Mutational analysis of a minibinder designed against RimM

The target was ribosome maturation factor RimM from Bacteroidota, with the sequence: MEGLIRIGKTVKTHGINGEVLIKFEAGKLPANESEPVFLDFEGIQVPFFIESVRSPIESEWFVVFEEYDDKTKAEKLLGRGFYVHENNIAEKEKEFTLDDLIGFEVIDEKHGLVGVLTHIQKGAQDLMIIEKDQEEIFIPFVEDFLVEIDEEQKRIMVATPDGLLDLNK

The starting design was a 71-residue minibinder: MSFAYLIDYLMDFIRRARAEARDPRRREILDILLEFLERLRPNPDNEEAQDALLKFAKSFFRRMRRRRRRQ

Predicted starting complex, target first:
Amino acid sequence: MEGLIRIGKTVKTHGINGEVLIKFEAGKLPANESEPVFLDFEGIQVPFFIESVRSPIESEWFVVFEEYDDKTKAEKLLGRGFYVHENNIAEKEKEFTLDDLIGFEVIDEKHGLVGVLTHIQKGAQDLMIIEKDQEEIFIPFVEDFLVEIDEEQKRIMVATPDGLLDLNK
Amino acid sequence: MSFAYLIDYLMDFIRRARAEARDPRRREILDILLEFLERLRPNPDNEEAQDALLKFAKSFFRRMRRRRRRQ
Repeated sequence: MEGLIRIGKTVKTHGINGEVLIKFEAGKLPANESEPVFLDFEGIQVPFFIESVRSPIESEWFVVFEEYDDKTKAEKLLGRGFYVHENNIAEKEKEFTLDDLIGFEVIDEKHGLVGVLTHIQKGAQDLMIIEKDQEEIFIPFVEDFLVEIDEEQKRIMVATPDGLLDLNK
Repeated sequence: MSFAYLIDYLMDFIRRARAEARDPRRREILDILLEFLERLRPNPDNEEAQDALLKFAKSFFRRMRRRRRRQ
């Protein structure tokens, strides 16, 4: 289709309310979320409206598409090229790494301030090492737990499973 | 109602909305949607695309109803 540019791919569902993880390519994002975006259906780019967006890190969005508001519906949208019209592209100039987040406050939606991120333990699963009052708390760095990263306030908002913070003691 | 009839109905409705649109960006978006429907029309065997179109049409008409003023 003329003027449509592939800028990402749908990867997986998240939760039960129809969030779909989109991984963006080459530092490109939709410029206006209110305009139709497009998913590939065997060579046909079908238009969709976005109902909501959550973006814990700049290259990844959790998107609820209109009319796809549960997991079963959202699963039908996985593994598809994500396209926007060339006039609906914004370029990202800055690449953020996990190490750029060192020094940020980590706040859990239910438990409040967890502490300050001091280290990233690299491995098969990256771990955030958070310090508060001379205690270390480990939180897996996974998209499922990330709500928001606020660069201006230097804060990471997380939603950890019940009991996770207690097990780190 | 056949799928071809639904496409023709949507295209006709979008053409009328485009004729009334004053905003150049809105006209451009409507042109993009017309091009999509023209490409889909000869491809009746793509059932997943057809289901997605039906859902898109629901959203599209809902949005058009919200824009229908009472000026």

The site centred on a largely hydrophobic surface formed by target P36, F38, F41 and I44 through F49. Around it lay the target's N-terminus, its polar H85 and N87, and its acidic E35, E66 and E67. The binder covered this surface with helix 2, helix 3 and the loop between them. All structures were predicted, and every binding outcome was computed from them rather than measured.

In trial 1, the binder mutation E28→D left predicted binding essentially unchanged from the starting design, which remained the running best until a variant outperformed it. On helix 2, E28 had hydrogen-bonded to target N87, whereas the shorter aspartate only grazed target H85 and N87. That bond appeared dispensable.

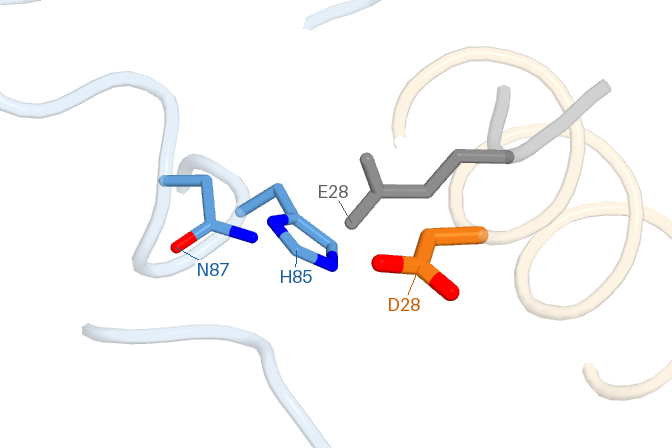
E28→D, with the old side chain in gray, the new one in orange and target H85 and N87 in blue. The close-ups each come from a single predicted structure, whose polar contacts are dashed; some don't hold up in repeat predictions, and the text doesn't count them.

Trial 2, A49→E, lowered predicted affinity. Alanine and glutamate alike lay against target F41 from this helix 3 position, but binder N43, A52 and F56 lost contact with target I44, F41 and F48, respectively. A larger, charged group probably disturbed the close hydrophobic fit.

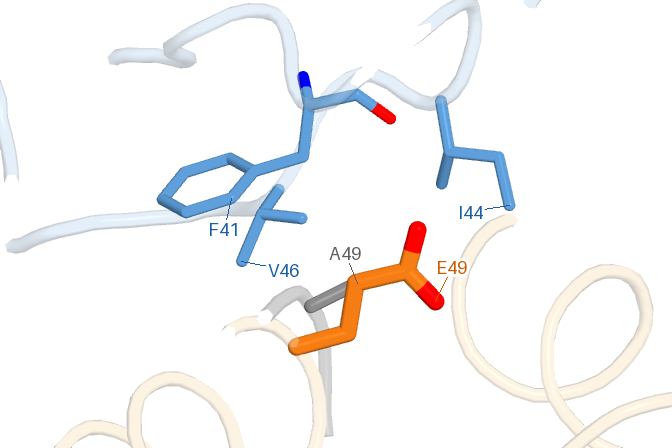
A49→E beside target F41, I44 and V46.

With Y5→A/R39→A in trial 3, predicted binding stayed about the same. Position 5, on helix 1, made no persistent target contact before or after. On helix 2, R39 had rested against target M1, which alanine scarcely reached. Neither original side chain seemed essential.

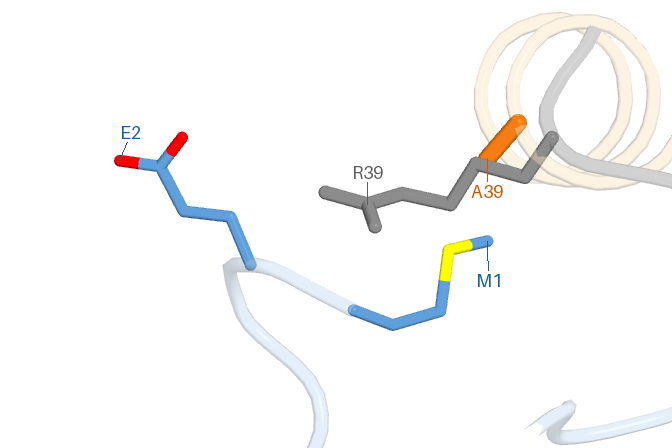
R39→A near target M1 and E2.

In trial 4, A52→G underperformed the running best in silico. The alanine on helix 3 had nestled against target F41 and F48, while glycine only brushed target V46 and Y68. Binder L40 and A49 also lost contacts. The methyl group probably filled a small hydrophobic space, and glycine may also have loosened the helix.

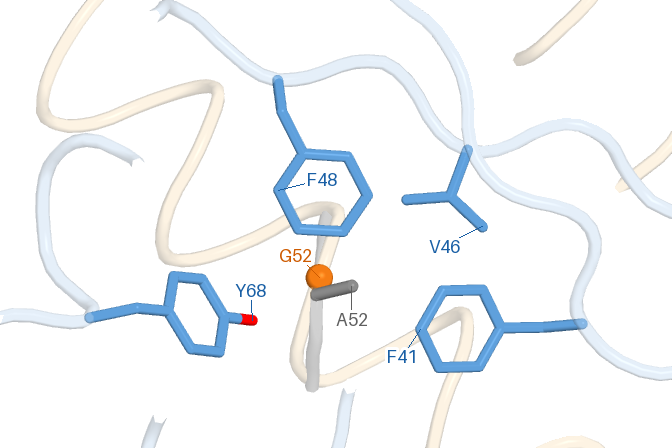
A52→G among target F41, V46, F48 and Y68.

Trial 5 introduced E28→I, with no appreciable change in predicted affinity. Isoleucine gave up the hydrogen bond to target N87 and made only glancing contact with target H85 and N87, again suggesting that the bond contributed little.

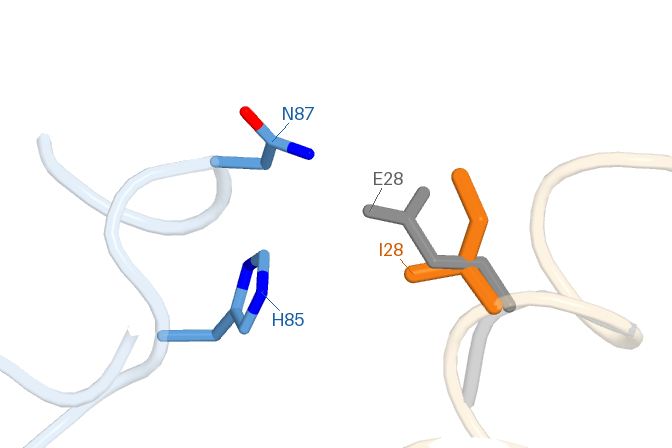
E28→I beside target H85 and N87.

R63→D, in trial 6, left predicted binding about level. The helix 3 arginine had lain against target F49 and formed a salt bridge with target E66, whereas aspartate held no lasting contact. Tolerance of this charge reversal implied that those interactions brought little net benefit.

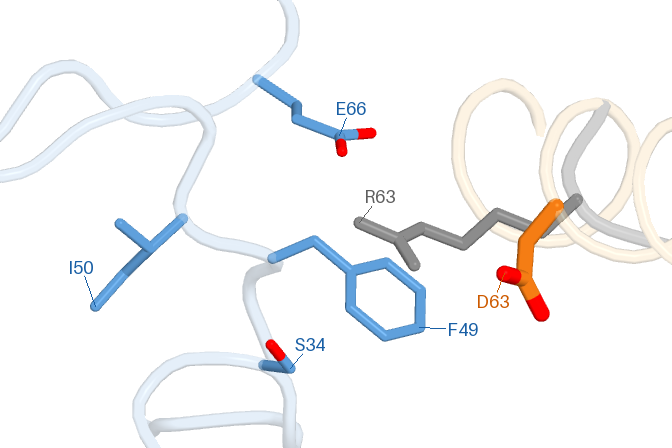
R63→D with target S34, F49, I50 and E66.

In trial 7, L33→F reduced predicted binding. Leucine on helix 2 had contacted target P47, but phenylalanine found no stable partner, and binder E28, I29 and A49 lost contacts with target N87, E35 and F41, respectively. The rigid ring presumably fitted the space poorly.

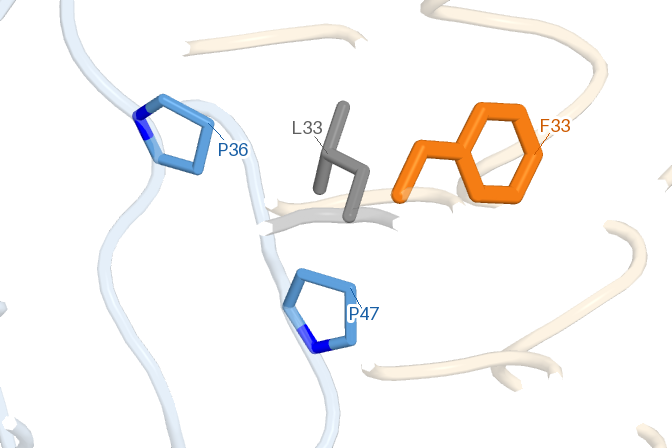
L33→F near target P36 and P47.

Trial 8, R25→Q/R39→Q, gave much lower predicted affinity. On helix 2, the salt bridge from R25 to target E35 disappeared, leaving Q25 only skimming target N87, while Q39 hardly reached target M1 and Q45. Because position 39 had tolerated alanine, the lost charge at 25 was the likelier cause, although it was not tested alone.

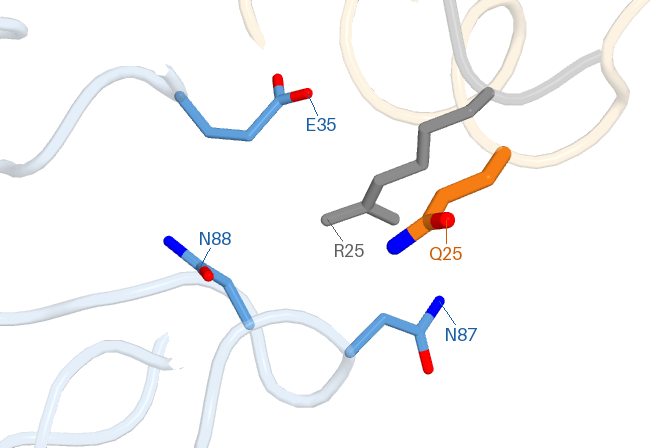
R25→Q with target E35, N87 and N88.

After R39→D in trial 9, predicted affinity was comparable to that of the running best. Aspartate kept the contact that arginine had made with target M1, so a positive charge seemed unnecessary here.

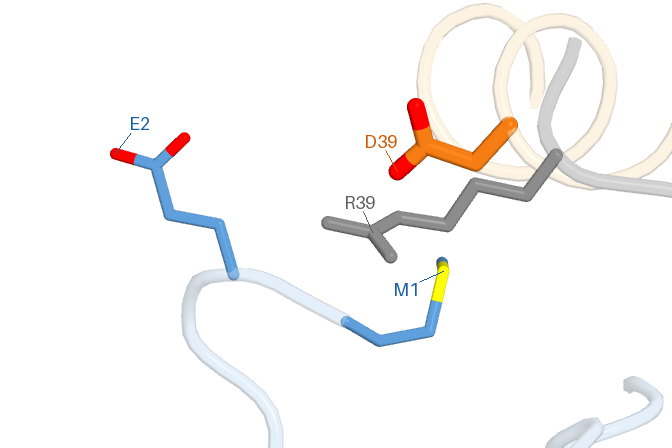
R39→D near target M1 and E2.

In trial 10, F56→V/F60→Y sharply reduced predicted binding. On helix 3, F56 had covered target P47, F48 and F49, and F60 had also met target F49. The variant could not be placed reliably on the target, so its contacts were unknown. Losing the ring at 56, adding a hydroxyl at 60, or both may have disrupted this hydrophobic cluster.

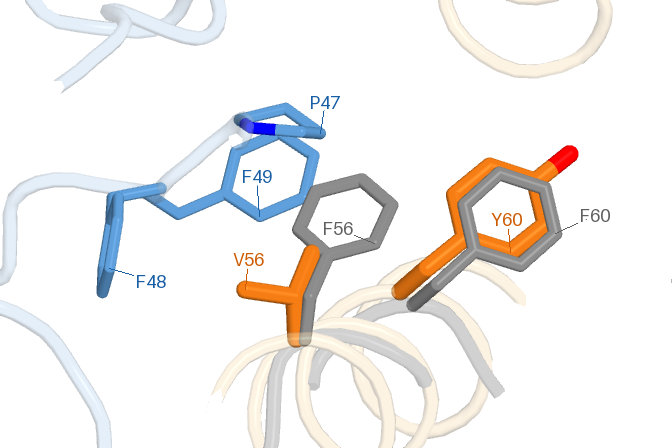
F56→V/F60→Y with target P47, F48 and F49.

Trial 11, R25→Y/I32→K, underperformed by a wide margin in silico. Tyrosine still touched target E35 but could not form the salt bridge. On helix 2, I32 had sat against target F38 and H85; lysine kept the latter and hydrogen-bonded to the backbone of target E2. The lost ion pair and the charge placed beside a hydrophobic patch were both plausible causes.

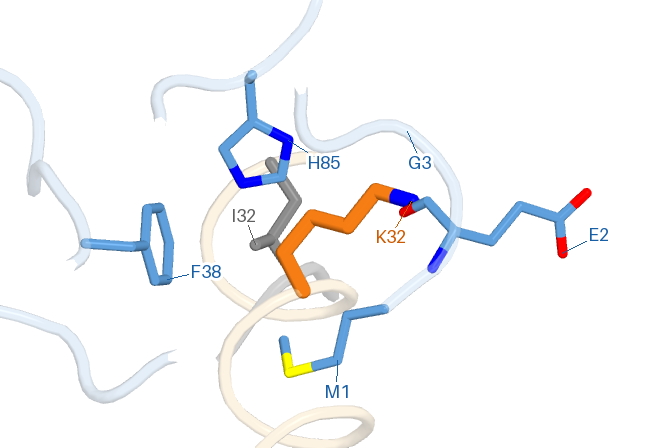
I32→K with target M1, E2, F38 and H85.

In trial 12, I32→L improved predicted binding and became the running best. Leucine retained target F38 and H85 and also reached target L4, while binder E28 gained contact with target H85. Although binder L40 and F56 drew away from target I44 and F48, respectively, moving the side-chain branch outward apparently suited this patch. Leucine's greater helix propensity may also have helped.

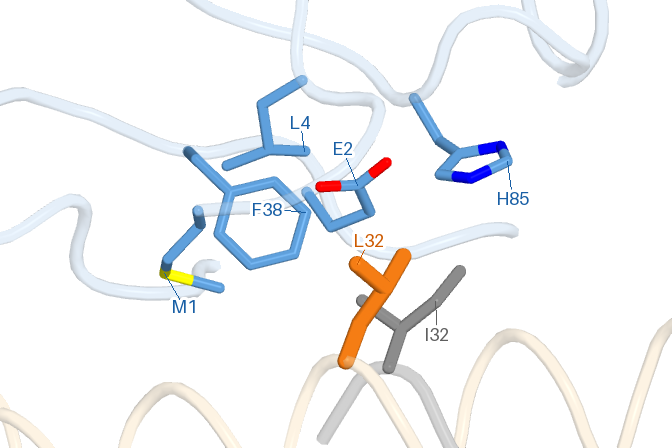
I32→L with target L4, F38 and H85.

Trial 13 applied L32→F to the new running best, and predicted affinity was lower. Like leucine, the ring met target L4, F38 and H85, but binder E35 lost its contact with target M1 and its hydrogen bond to the backbone of target E2. Despite some gains elsewhere, the extra bulk may have displaced helix 2 from the target's N-terminus.

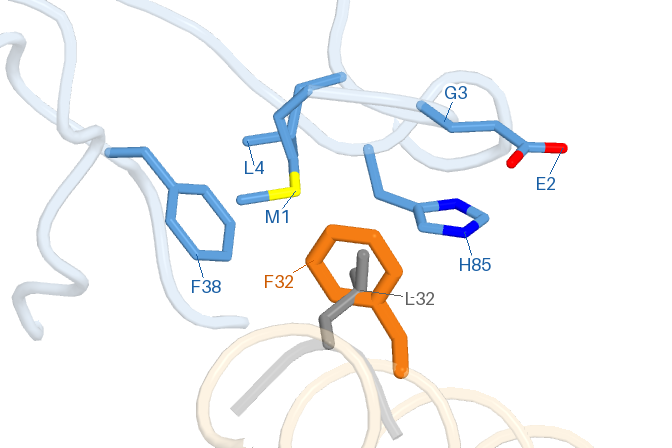
L32→F with target M1, E2, L4, F38 and H85.

With F36→Y in trial 14, predicted binding was reduced. From helix 2, phenylalanine had spanned target M1, I44, V46 and P47, whereas tyrosine kept only target M1. Binder E35 also lost its N-terminal target contacts. The hydroxyl was probably costly to bury against this nonpolar strand.

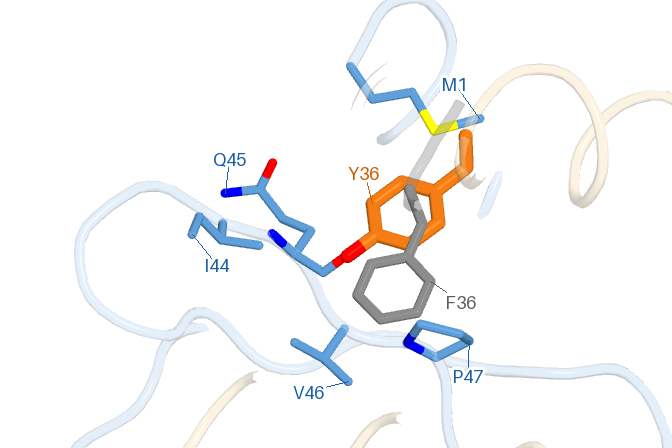
F36→Y with target M1, I44, V46 and P47.

R62→I, in trial 15, underperformed in silico. The helix 3 arginine had formed salt bridges with target E66 and E67, and isoleucine made no sustained contact. Unlike the charge at binder position 63, this one appeared to matter for engaging the acidic loop.

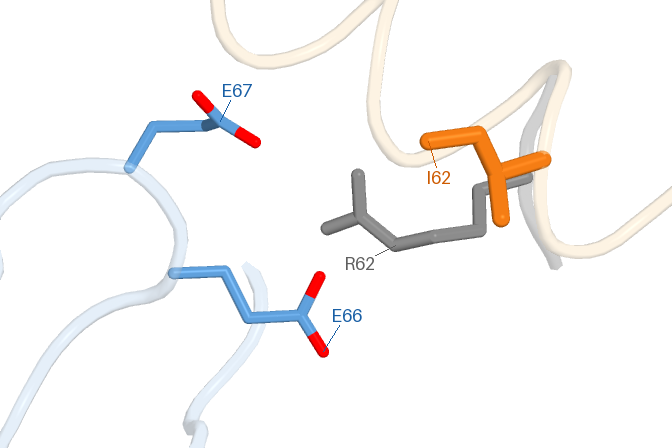
R62→I beside target E66 and E67.

In trial 16, R39→W greatly lowered predicted affinity. Tryptophan kept the contact with target M1 and added target I44, but binder E35 lost its hydrogen bond to the target E2 backbone, and binder E28 left target H85. Since alanine and aspartate had been tolerated, crowding was a reasonable inference, though the contacts did not explain the size of the drop.

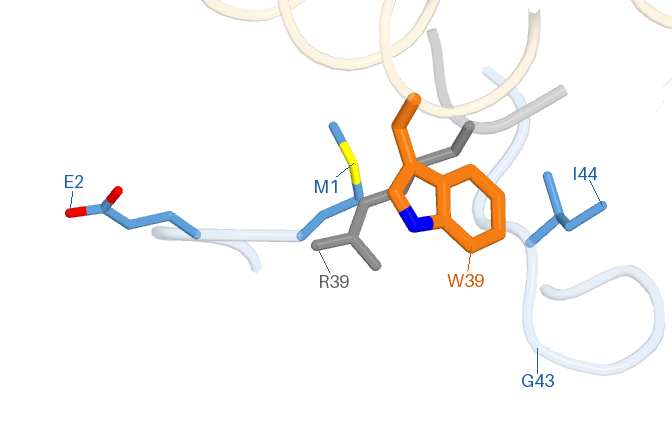
R39→W with target M1, E2, G43 and I44.

Trial 17, R63→H, gave higher predicted affinity and was carried forward alongside I32→L. Histidine preserved the contact with target F49 and replaced the salt bridge to target E66 with close packing and a hydrogen bond. As aspartate had been neutral here, the gain probably reflected the fit of the compact polar ring more than the removal of arginine.

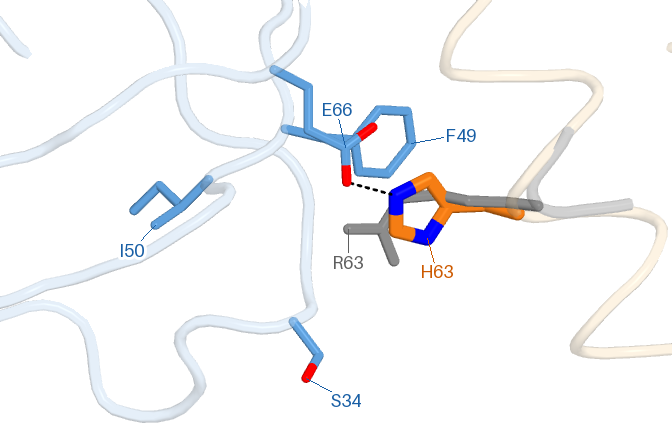
R63→H with target S34, F49, I50 and E66.

In trial 18, E28→M/K55→G outperformed the running best in silico, and both mutations were kept. Methionine lay along target H85 and N87, giving up glutamate's hydrogen bond to the latter. On helix 3, K55 had contacted target E67 and Y68, whereas glycine only grazed target E67. Flexible methionine may have fitted where aspartate and isoleucine fell short, but the gain could not be assigned to either mutation alone.

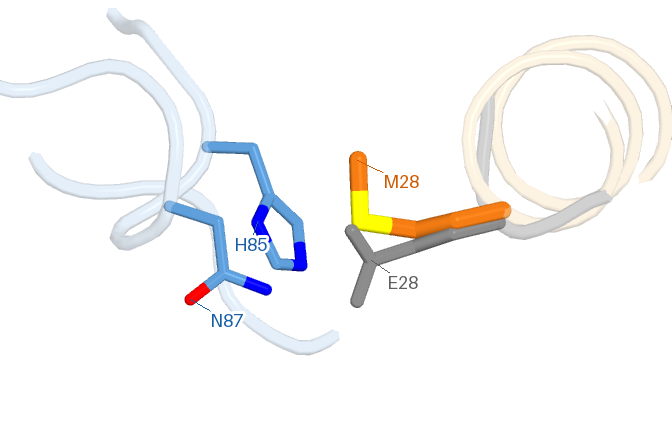
E28→M beside target H85 and N87.

The best design overall carried E28→M/I32→L/K55→G/R63→H and had a confidently modelled interface, with far higher predicted affinity than the start. Its sequence was: MSFAYLIDYLMDFIRRARAEARDPRRRMILDLLLEFLERLRPNPDNEEAQDALLGFAKSFFRHMRRRRRRQ

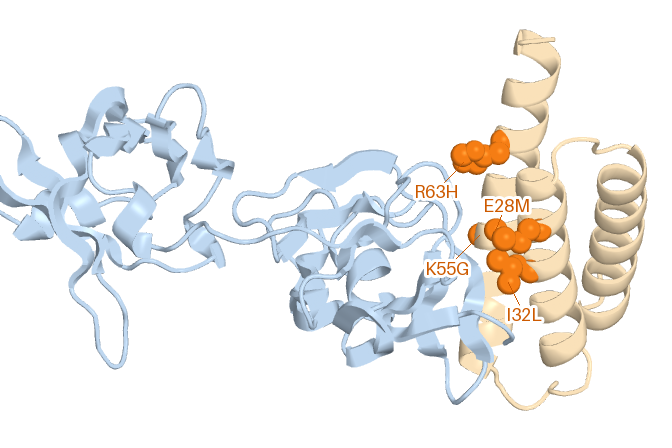
The final complex, with the target in pale blue, the binder in pale orange and side chains that differ from the start as orange spheres.

Taken together, the predictions favored a closely fitted hydrophobic face on the binder: leucine at 32 against target F38 and H85, leucine at 33 against target P47, phenylalanine at 36 over target I44, V46 and P47, and alanine at 49 and 52 near target F41. They also favored keeping binder F56 and F60 near target F49, although these were changed only together.

Around that face, the predictions favored arginine at 62 for target E66 and E67, histidine at 63 for target F49 and E66 and, on the evidence of paired mutations, arginine at 25 for target E35. Methionine at 28 with glycine at 55 was favored as a pair, while position 39 tolerated small or acidic residues. The changes to avoid for predicted binding were bulky rings at 32, 33 or 39, a hydroxyl on the ring at 36, glutamate at 49, glycine at 52, and loss of the positive charge at 62 and probably at 25.